Engineer: Which surface does this minibinder cover on its target, an endonuclease/exonuclease/phosphatase family protein from an Acetobacteraceae bacterium?

Target: MLSSPKIRILSWNLLHKKGASVDDIYNVIERINPDVLTLQEARLNIEEIQNKLGGFFIRTALPGREHGLACWSKLSPISPPISCTLPAGIIVKRTALILKFESAIGPISIANVHLSHGQLLNRRQLRTIAPYLGNPGVIIGDFNLIGRINLKGFKEVGPHIPTHRMLNHFPLRLDRCLVKGLQSIQVGRLPKLGSDHHPIMIDLLPTPSN

Starting binder: MKKIKLEELFNKIQDYLEVADATLKFGEDKIVLTVEDKSGKVKKIEVIPDPEDKTKVKRVIAYYKDGSVDDDFLRKFQ

Predicted structure:
């Protein structure tokens, strides 16, 4: 009993053009040892991760695009993944990828998201996602969202420093994490390597129940 | 003299626009919010970060649909 059970979740927008390589992902997995890695802007070549590392892998391209959402995990899925259709903006249709895993802290629901840039639209997208999550639940990814998030039953965890940095561009905190029934014990922003986004890392425990 | 943090400003801008969606665009050394509401007066807002601390705000510029410009829009939130 030297340590409590926990789950380590990473999220990373890979940047589909000249972005993070498969080798960058191998280095992050090897060094950080996440339980779950959620990816945004993942192209087809990212599927090679499962061949080398085993474990669970899924990738779903956005409609009409070569990239989309992906997840790698060493955990066992306990139900089929759900692709949740989100309210659309004018240009890009969006989905969320909802996953359920057996973990060291019990069953856990995780939504991998890449939200729209409309600041009311992306909050509406979060409200659409929330009912799909069990307790405990996590919404993590590239929110493209600035400012406070009010989502019933969820609280924000994760790093409070910019996660998107490009030369000569204003740095922004776009990669966010919301949790239900969980508390964070450690958060981090990792090196961005080949992407313009940094991976974010959150270590989670259940909140005590009455 | 304490400058407003970017995220605090964005909360205030979101409250100000309340019913209008504002679409985020990245610019060199600025953030652009395109306002998508035909009933409102504001067309676009530019947020210019402090060059010495890019977590803080230097200026906010509002562009109105009638072509007028308020280059000190930040004062509405102080």
């Amino acid at each position: 009993m030297l340590s409590s059970p926990k789950i380590r979740i990473l999220s990373w927008n890979l940047l589909h053009k000249k972005g993070a390589s498969v080798d960058d992902i191998y280095n992050v997995i090897e060094r950080i040892n996440p339980d779950v890695l959620t990816l945004q802007e993942a192209r087809l070549n990212i599927e090679e991760i499962q061949n080398k590392l085993g474990g669970f892998f899924i990738r779903t391209a956005l409609p009409g695009r070569e990239h989309g959402l992906a997840c790698w995990s060493k955990l066992s899925p306990i139900s089929p993944p759900i692709s949740c259709t989100l309210p659309a903006g004018i240009i890009v249709k969006r989905t969320a990828l909802i996953l359920k895993f057996e973990s060291a802290i019990g069953p856990i629901s995780i939504a991998n998201v890449h939200l729209s840039h409309g600041q009311l639209l992306n909050r509406r997208q979060l409200r659409t996602i929330a009912p799909y999550l069990g307790n405990p639940g996590v919404i993590i990814g590239d929110f493209n969202l600035i400012g406070r998030i009010n989502l019933k039953g969820f609280k924000e965890v994760g790093p409070h420093i910019p996660t998107h940095r490009m030369l000569n561009h204003f740095p922004l905190r776009l990669d966010r994490c919301l949790v239900k029934g969980l508390q964070s014990i450690q958060v981090g922003r990792l090196p961005k390597l080949g992407s313009d986004h940094h991976p974010i890392m959150i270590d989670l425990l259940p909140t005590p129940s009455n | 003299m304490k400058k407003i943090k970017l995220e605090e400003l964005f909360n205030k801008i979101q409250d100000y626009l309340e019913v209008a969606d504002a679409t985020l665009k990245f610019g060199e050394d600025k953030i652009v919010l395109t306002v998508e509401d035909k009933s409102g007066k504001v067309k676009k807002i530019e947020v210019i970060p402090d060059p010495e601390d890019k977590t803080k705000v230097k200026r906010v510029i509002a562009y109105y649909k009638d072509g007028s410009v308020d280059d000190d829009f930040l004062r509405k939130f102080q």

Analyst: Mostly loops: H117 to R123, which runs into a helix, the stretch around I146, and a partly hydrophobic segment around F170. Residues numbered above 100 are the target's, and the rest are the binder's. All structures and outcomes here are computed predictions, not laboratory measurements.

Engineer: What does A22->H do in the binder's first strand?

Analyst: It is predicted to bind far worse than the parent, our best design so far. A22 makes a backbone-to-backbone hydrogen bond with target Q119, and with histidine the binder has no reliable placement. The larger ring may disturb that pairing.

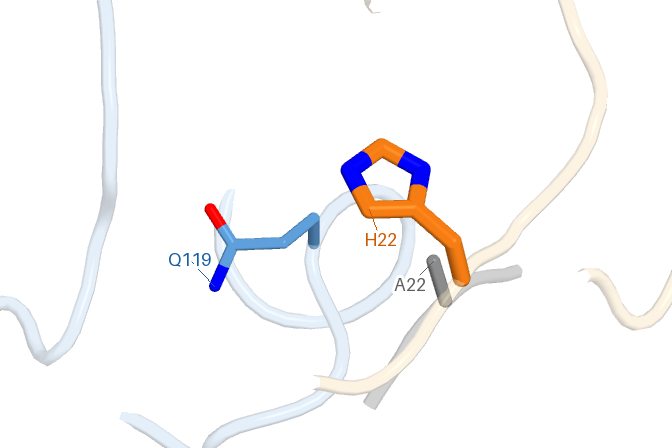
A22->H near target Q119, with the old side chain gray, the new one orange and target residues blue. Only one of the repeated predictions is pictured each time, with dashes for its possible hydrogen bonds; the text follows the consensus of the predictions, so the two can differ.

Engineer: And E28->Y, in a loop?

Analyst: That variant comes out behind in the prediction. Glutamate rests against target N168, whereas tyrosine meets H169. This edge may suit a flexible, charged side chain better than an aromatic one.

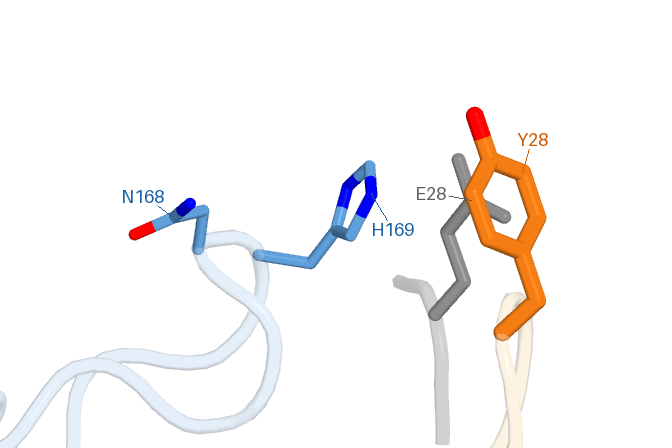
E28->Y with target N168 and H169.

Engineer: How about V19->P together with L24->V?

Analyst: The pair is far inferior by the score, with no dependable pose. Loop residue V19 only grazes target L120, but L24 in the first strand pairs its backbone with H117 and packs against I146. Valine may fall short, or proline may distort the loop.

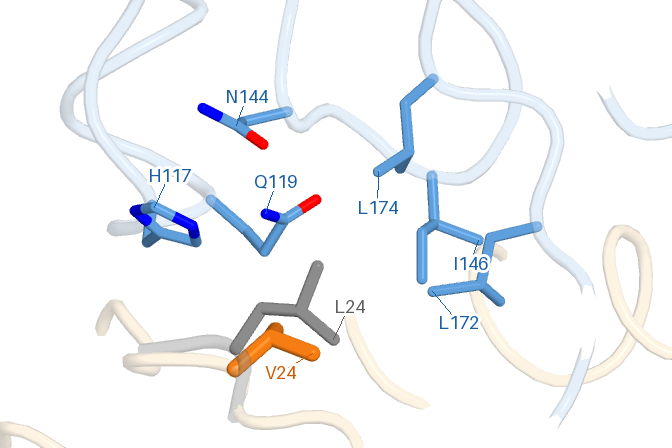
L24->V, overlaid on the parent's pose, with target H117, I146 and L172.

Engineer: What about E7->G with K30->F?

Analyst: Together they are predicted to be strongly deleterious, leaving the docking uncertain. E7 in the first helix forms a salt bridge with target R173, while loop residue K30 just brushes F170. Glycine removes that charge and could loosen the helix, though phenylalanine may contribute too.

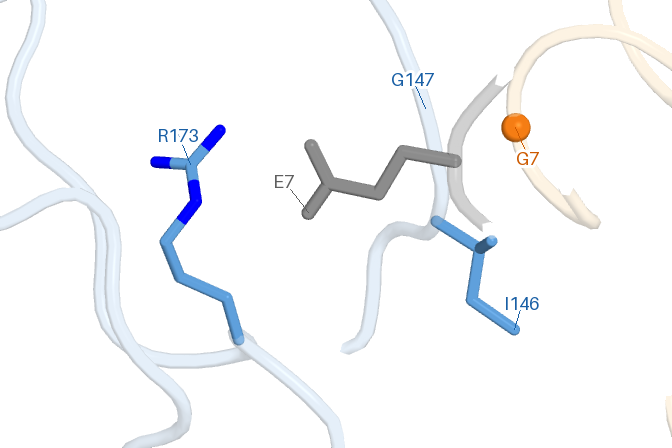
E7->G with target I146, G147 and R173.

Engineer: What happens with A22->G?

Analyst: It comes out far behind in the prediction, and no convincing complex emerges. Glycine could in principle keep the backbone bond to Q119, so its flexibility may be the problem. With histidine also disfavored, the position seems to need something small that still restrains the strand.

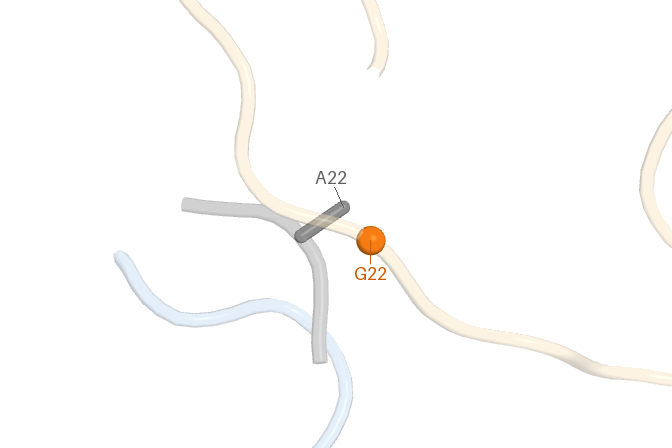
A22->G, with no target residue close enough to draw.

Engineer: And K54->A?

Analyst: It is predicted to be neutral, so the parent stays. This loop lysine lies against target F170 and P171, and alanine keeps only F170. The charge and the P171 contact appear dispensable.

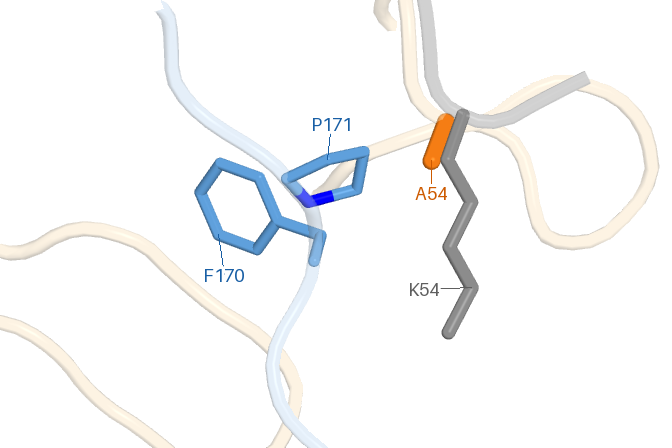
K54->A with target F170 and P171.

Engineer: How does Q14->L with F26->I fare?

Analyst: It is predicted to bind better and becomes the parent. In the helix, Q14 hydrogen-bonds to and leans on target R123, while leucine packs against Q119 instead. In the first strand, F26 touches L172 and L174, and isoleucine retains L172. Leucine favors helices and isoleucine favors strands, which may outweigh the lost contacts, but neither can be credited alone.

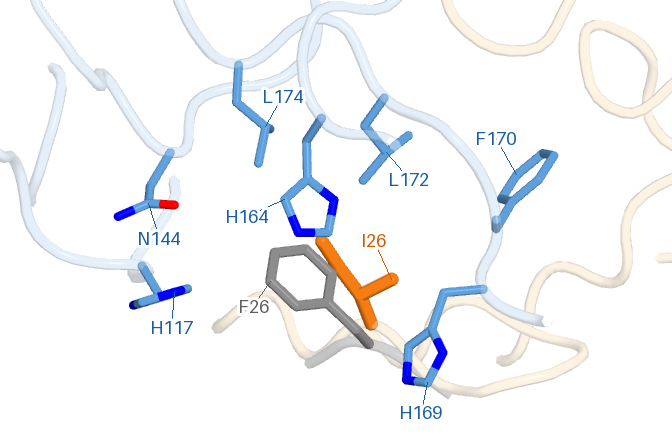
F26->I with target residues including F170, L172 and L174.

Engineer: What does D21->V do on that parent?

Analyst: By the score it is far inferior, with no trustworthy pose. Loop residue D21 sits against target G118 and L120 and hydrogen-bonds to the backbone of Q119, L120 and L121. Its carboxylate probably caps the start of the target helix, which valine cannot do.

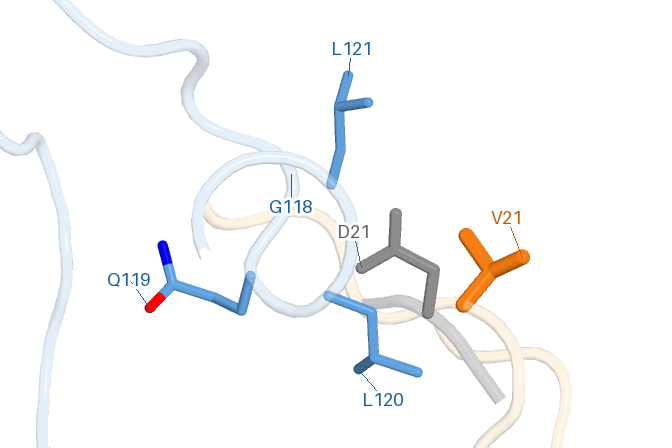
D21->V with target G118, Q119, L120 and L121.

Engineer: And E7->Y?

Analyst: This variant is predicted to bind worse. The salt bridge with R173 becomes a glancing touch. Elsewhere, binder L14 and L33 gain contact with I146, and K54 with H169, but that packing apparently cannot replace the charge pair.

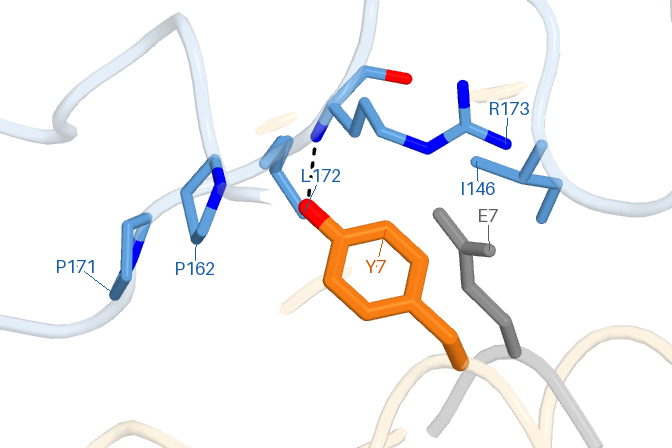
E7->Y with target residues including I146 and R173.

Engineer: What about A20->T, in the loop before the first strand?

Analyst: Threonine comes out ahead in the prediction and is carried forward. Both residues merely skim target L120, so the contacts do not explain the gain.

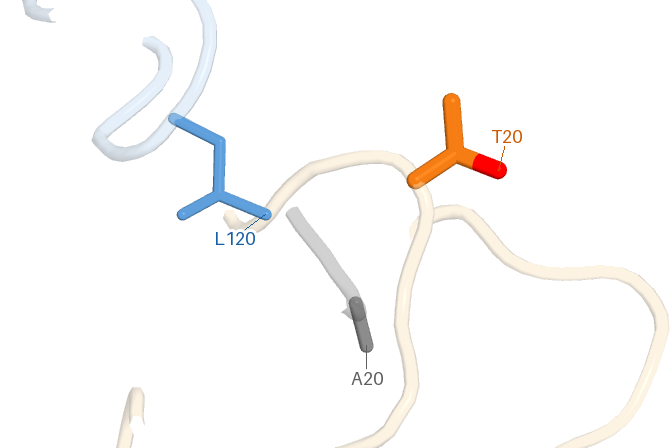
A20->T beside target L120.

Engineer: How do N11->D and L14->N do together?

Analyst: They are predicted to bind far worse, and the binder's position becomes uncertain. In the parent's helix, N11 touches G147 and R148 and hydrogen-bonds to the R148 backbone, while L14 rests on Q119. Aspartate lacks asparagine's side-chain hydrogen-bond donor, and asparagine gives up leucine's nonpolar surface. Either could matter.

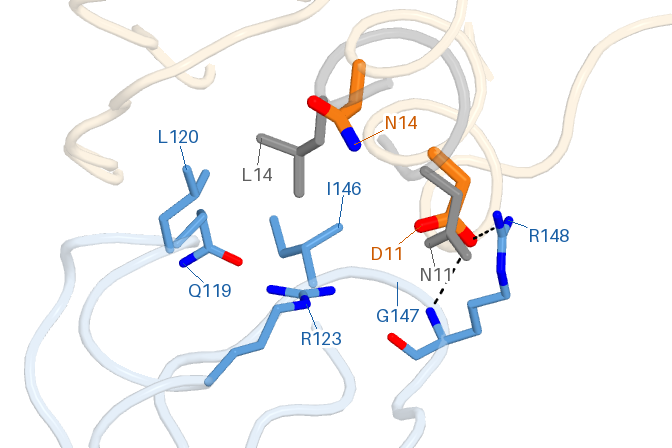
N11->D and L14->N with target residues including Q119, G147 and R148.

Engineer: And F10->V, in the same helix?

Analyst: It is about level by the score and is not kept. Valine still packs against I146, as phenylalanine does. Binder G27 gains a backbone hydrogen bond to H169 and V47 reaches F170, while E28 leaves N168. Those shifts may offset the smaller side chain.

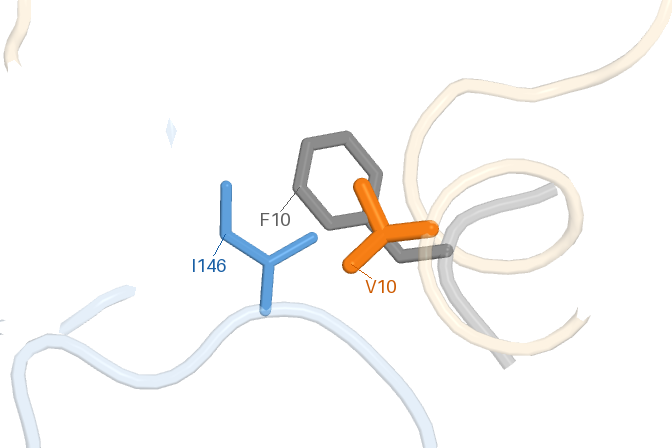
F10->V beside target I146.

Engineer: What about L6->V with D21->M?

Analyst: That variant falls far behind in the prediction and lacks a reliable pose. In the parent, helix residue L6 lies against F170. Methionine cannot reproduce D21's hydrogen bonds to the target backbone, a plausible cause given D21->V, although shortening L6 may also hurt.

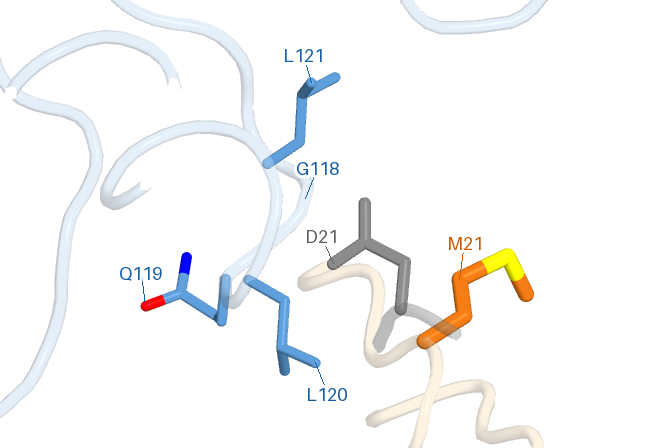
D21->M with target G118, Q119, L120 and L121.

Engineer: How does F10->I compare with the parent?

Analyst: It is predicted to be strongly deleterious. Phenylalanine's packing against I146 gives way to an uncertain arrangement. Valine is also smaller and beta-branched, yet tolerated, so neither property accounts for this, and the contacts leave it unexplained.

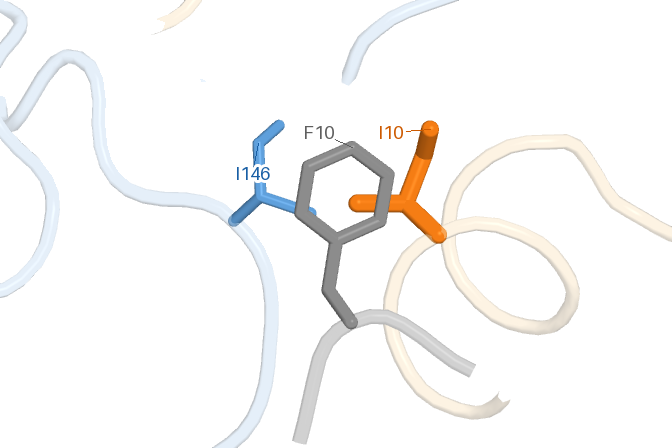
F10->I beside target I146.

Engineer: And L24->F?

Analyst: It is far inferior by the score. Leucine pairs its backbone with H117 and touches Q119 and I146. Phenylalanine touches those residues plus N144, L172 and L174, but loses the backbone hydrogen bond. The ring may wedge the strand out of alignment despite its wider reach.

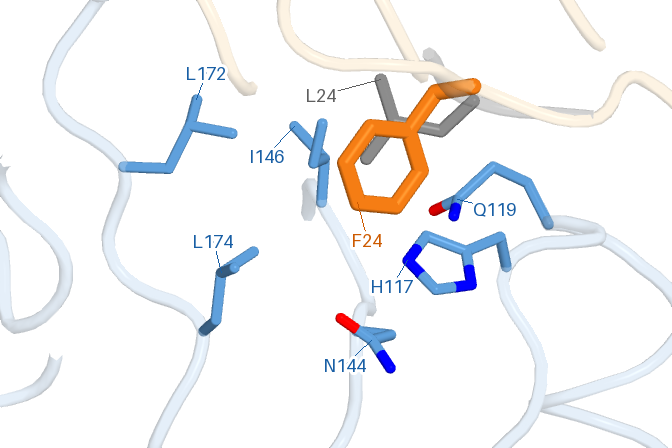
L24->F with target H117, Q119, N144, I146, L172 and L174.

Engineer: What does V19->G do?

Analyst: It is predicted to be beneficial and joins the parent. Like valine, glycine hardly reaches L120, while N11 loses contact with G147 and L24 with Q119. The contacts offer no clear reason, though a more flexible loop might help D21 settle.

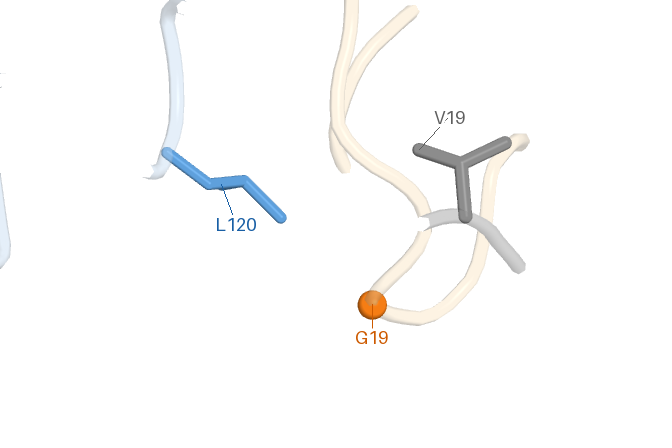
V19->G near target L120, with the old binder overlaid on the new pose.

Engineer: Which design is best overall?

Analyst: The one carrying Q14->L, V19->G, A20->T and F26->I. It is predicted to bind far better than the start, with a confidently modelled interface.

Final binder: MKKIKLEELFNKILDYLEGTDATLKIGEDKIVLTVEDKSGKVKKIEVIPDPEDKTKVKRVIAYYKDGSVDDDFLRKFQ

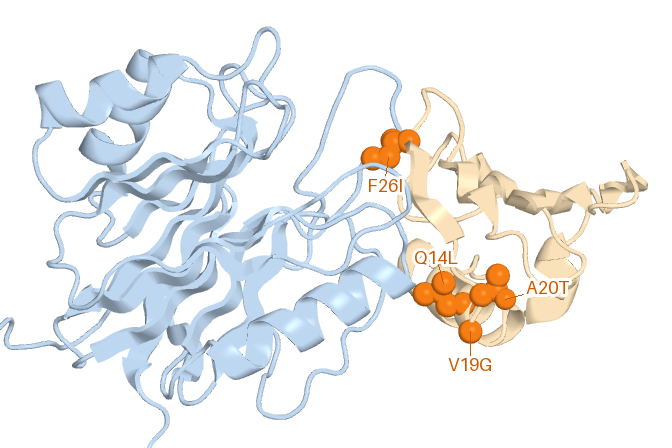
The final complex, with the target pale blue, the binder pale orange and side chains that differ from the start as orange spheres.

Engineer: So what does this target want from a binder?

Analyst: The predictions favor hydrogen bonds to its backbone from H117 to L121. That means aspartate at binder position 21, followed by a paired strand with alanine at 22 and leucine at 24. Glycine at 19 and threonine at 20 suit the preceding loop, despite scarcely meeting the target.

In the helix, they favor glutamate at 7 opposite R173, and the best design keeps N11 bonded to the R148 backbone. Phenylalanine or valine at 10 serves against I146. Leucine at 14 and isoleucine at 26 are favored as a pair, while nonpolar L6, I31 and P49 cover target F170.

They argue against a nonpolar residue at 21, histidine or glycine at 22, phenylalanine at 24, isoleucine at 10, and tyrosine at 7 or 28. Here, extra packing is a poor predicted trade for the H117 backbone pairing or the R173 salt bridge.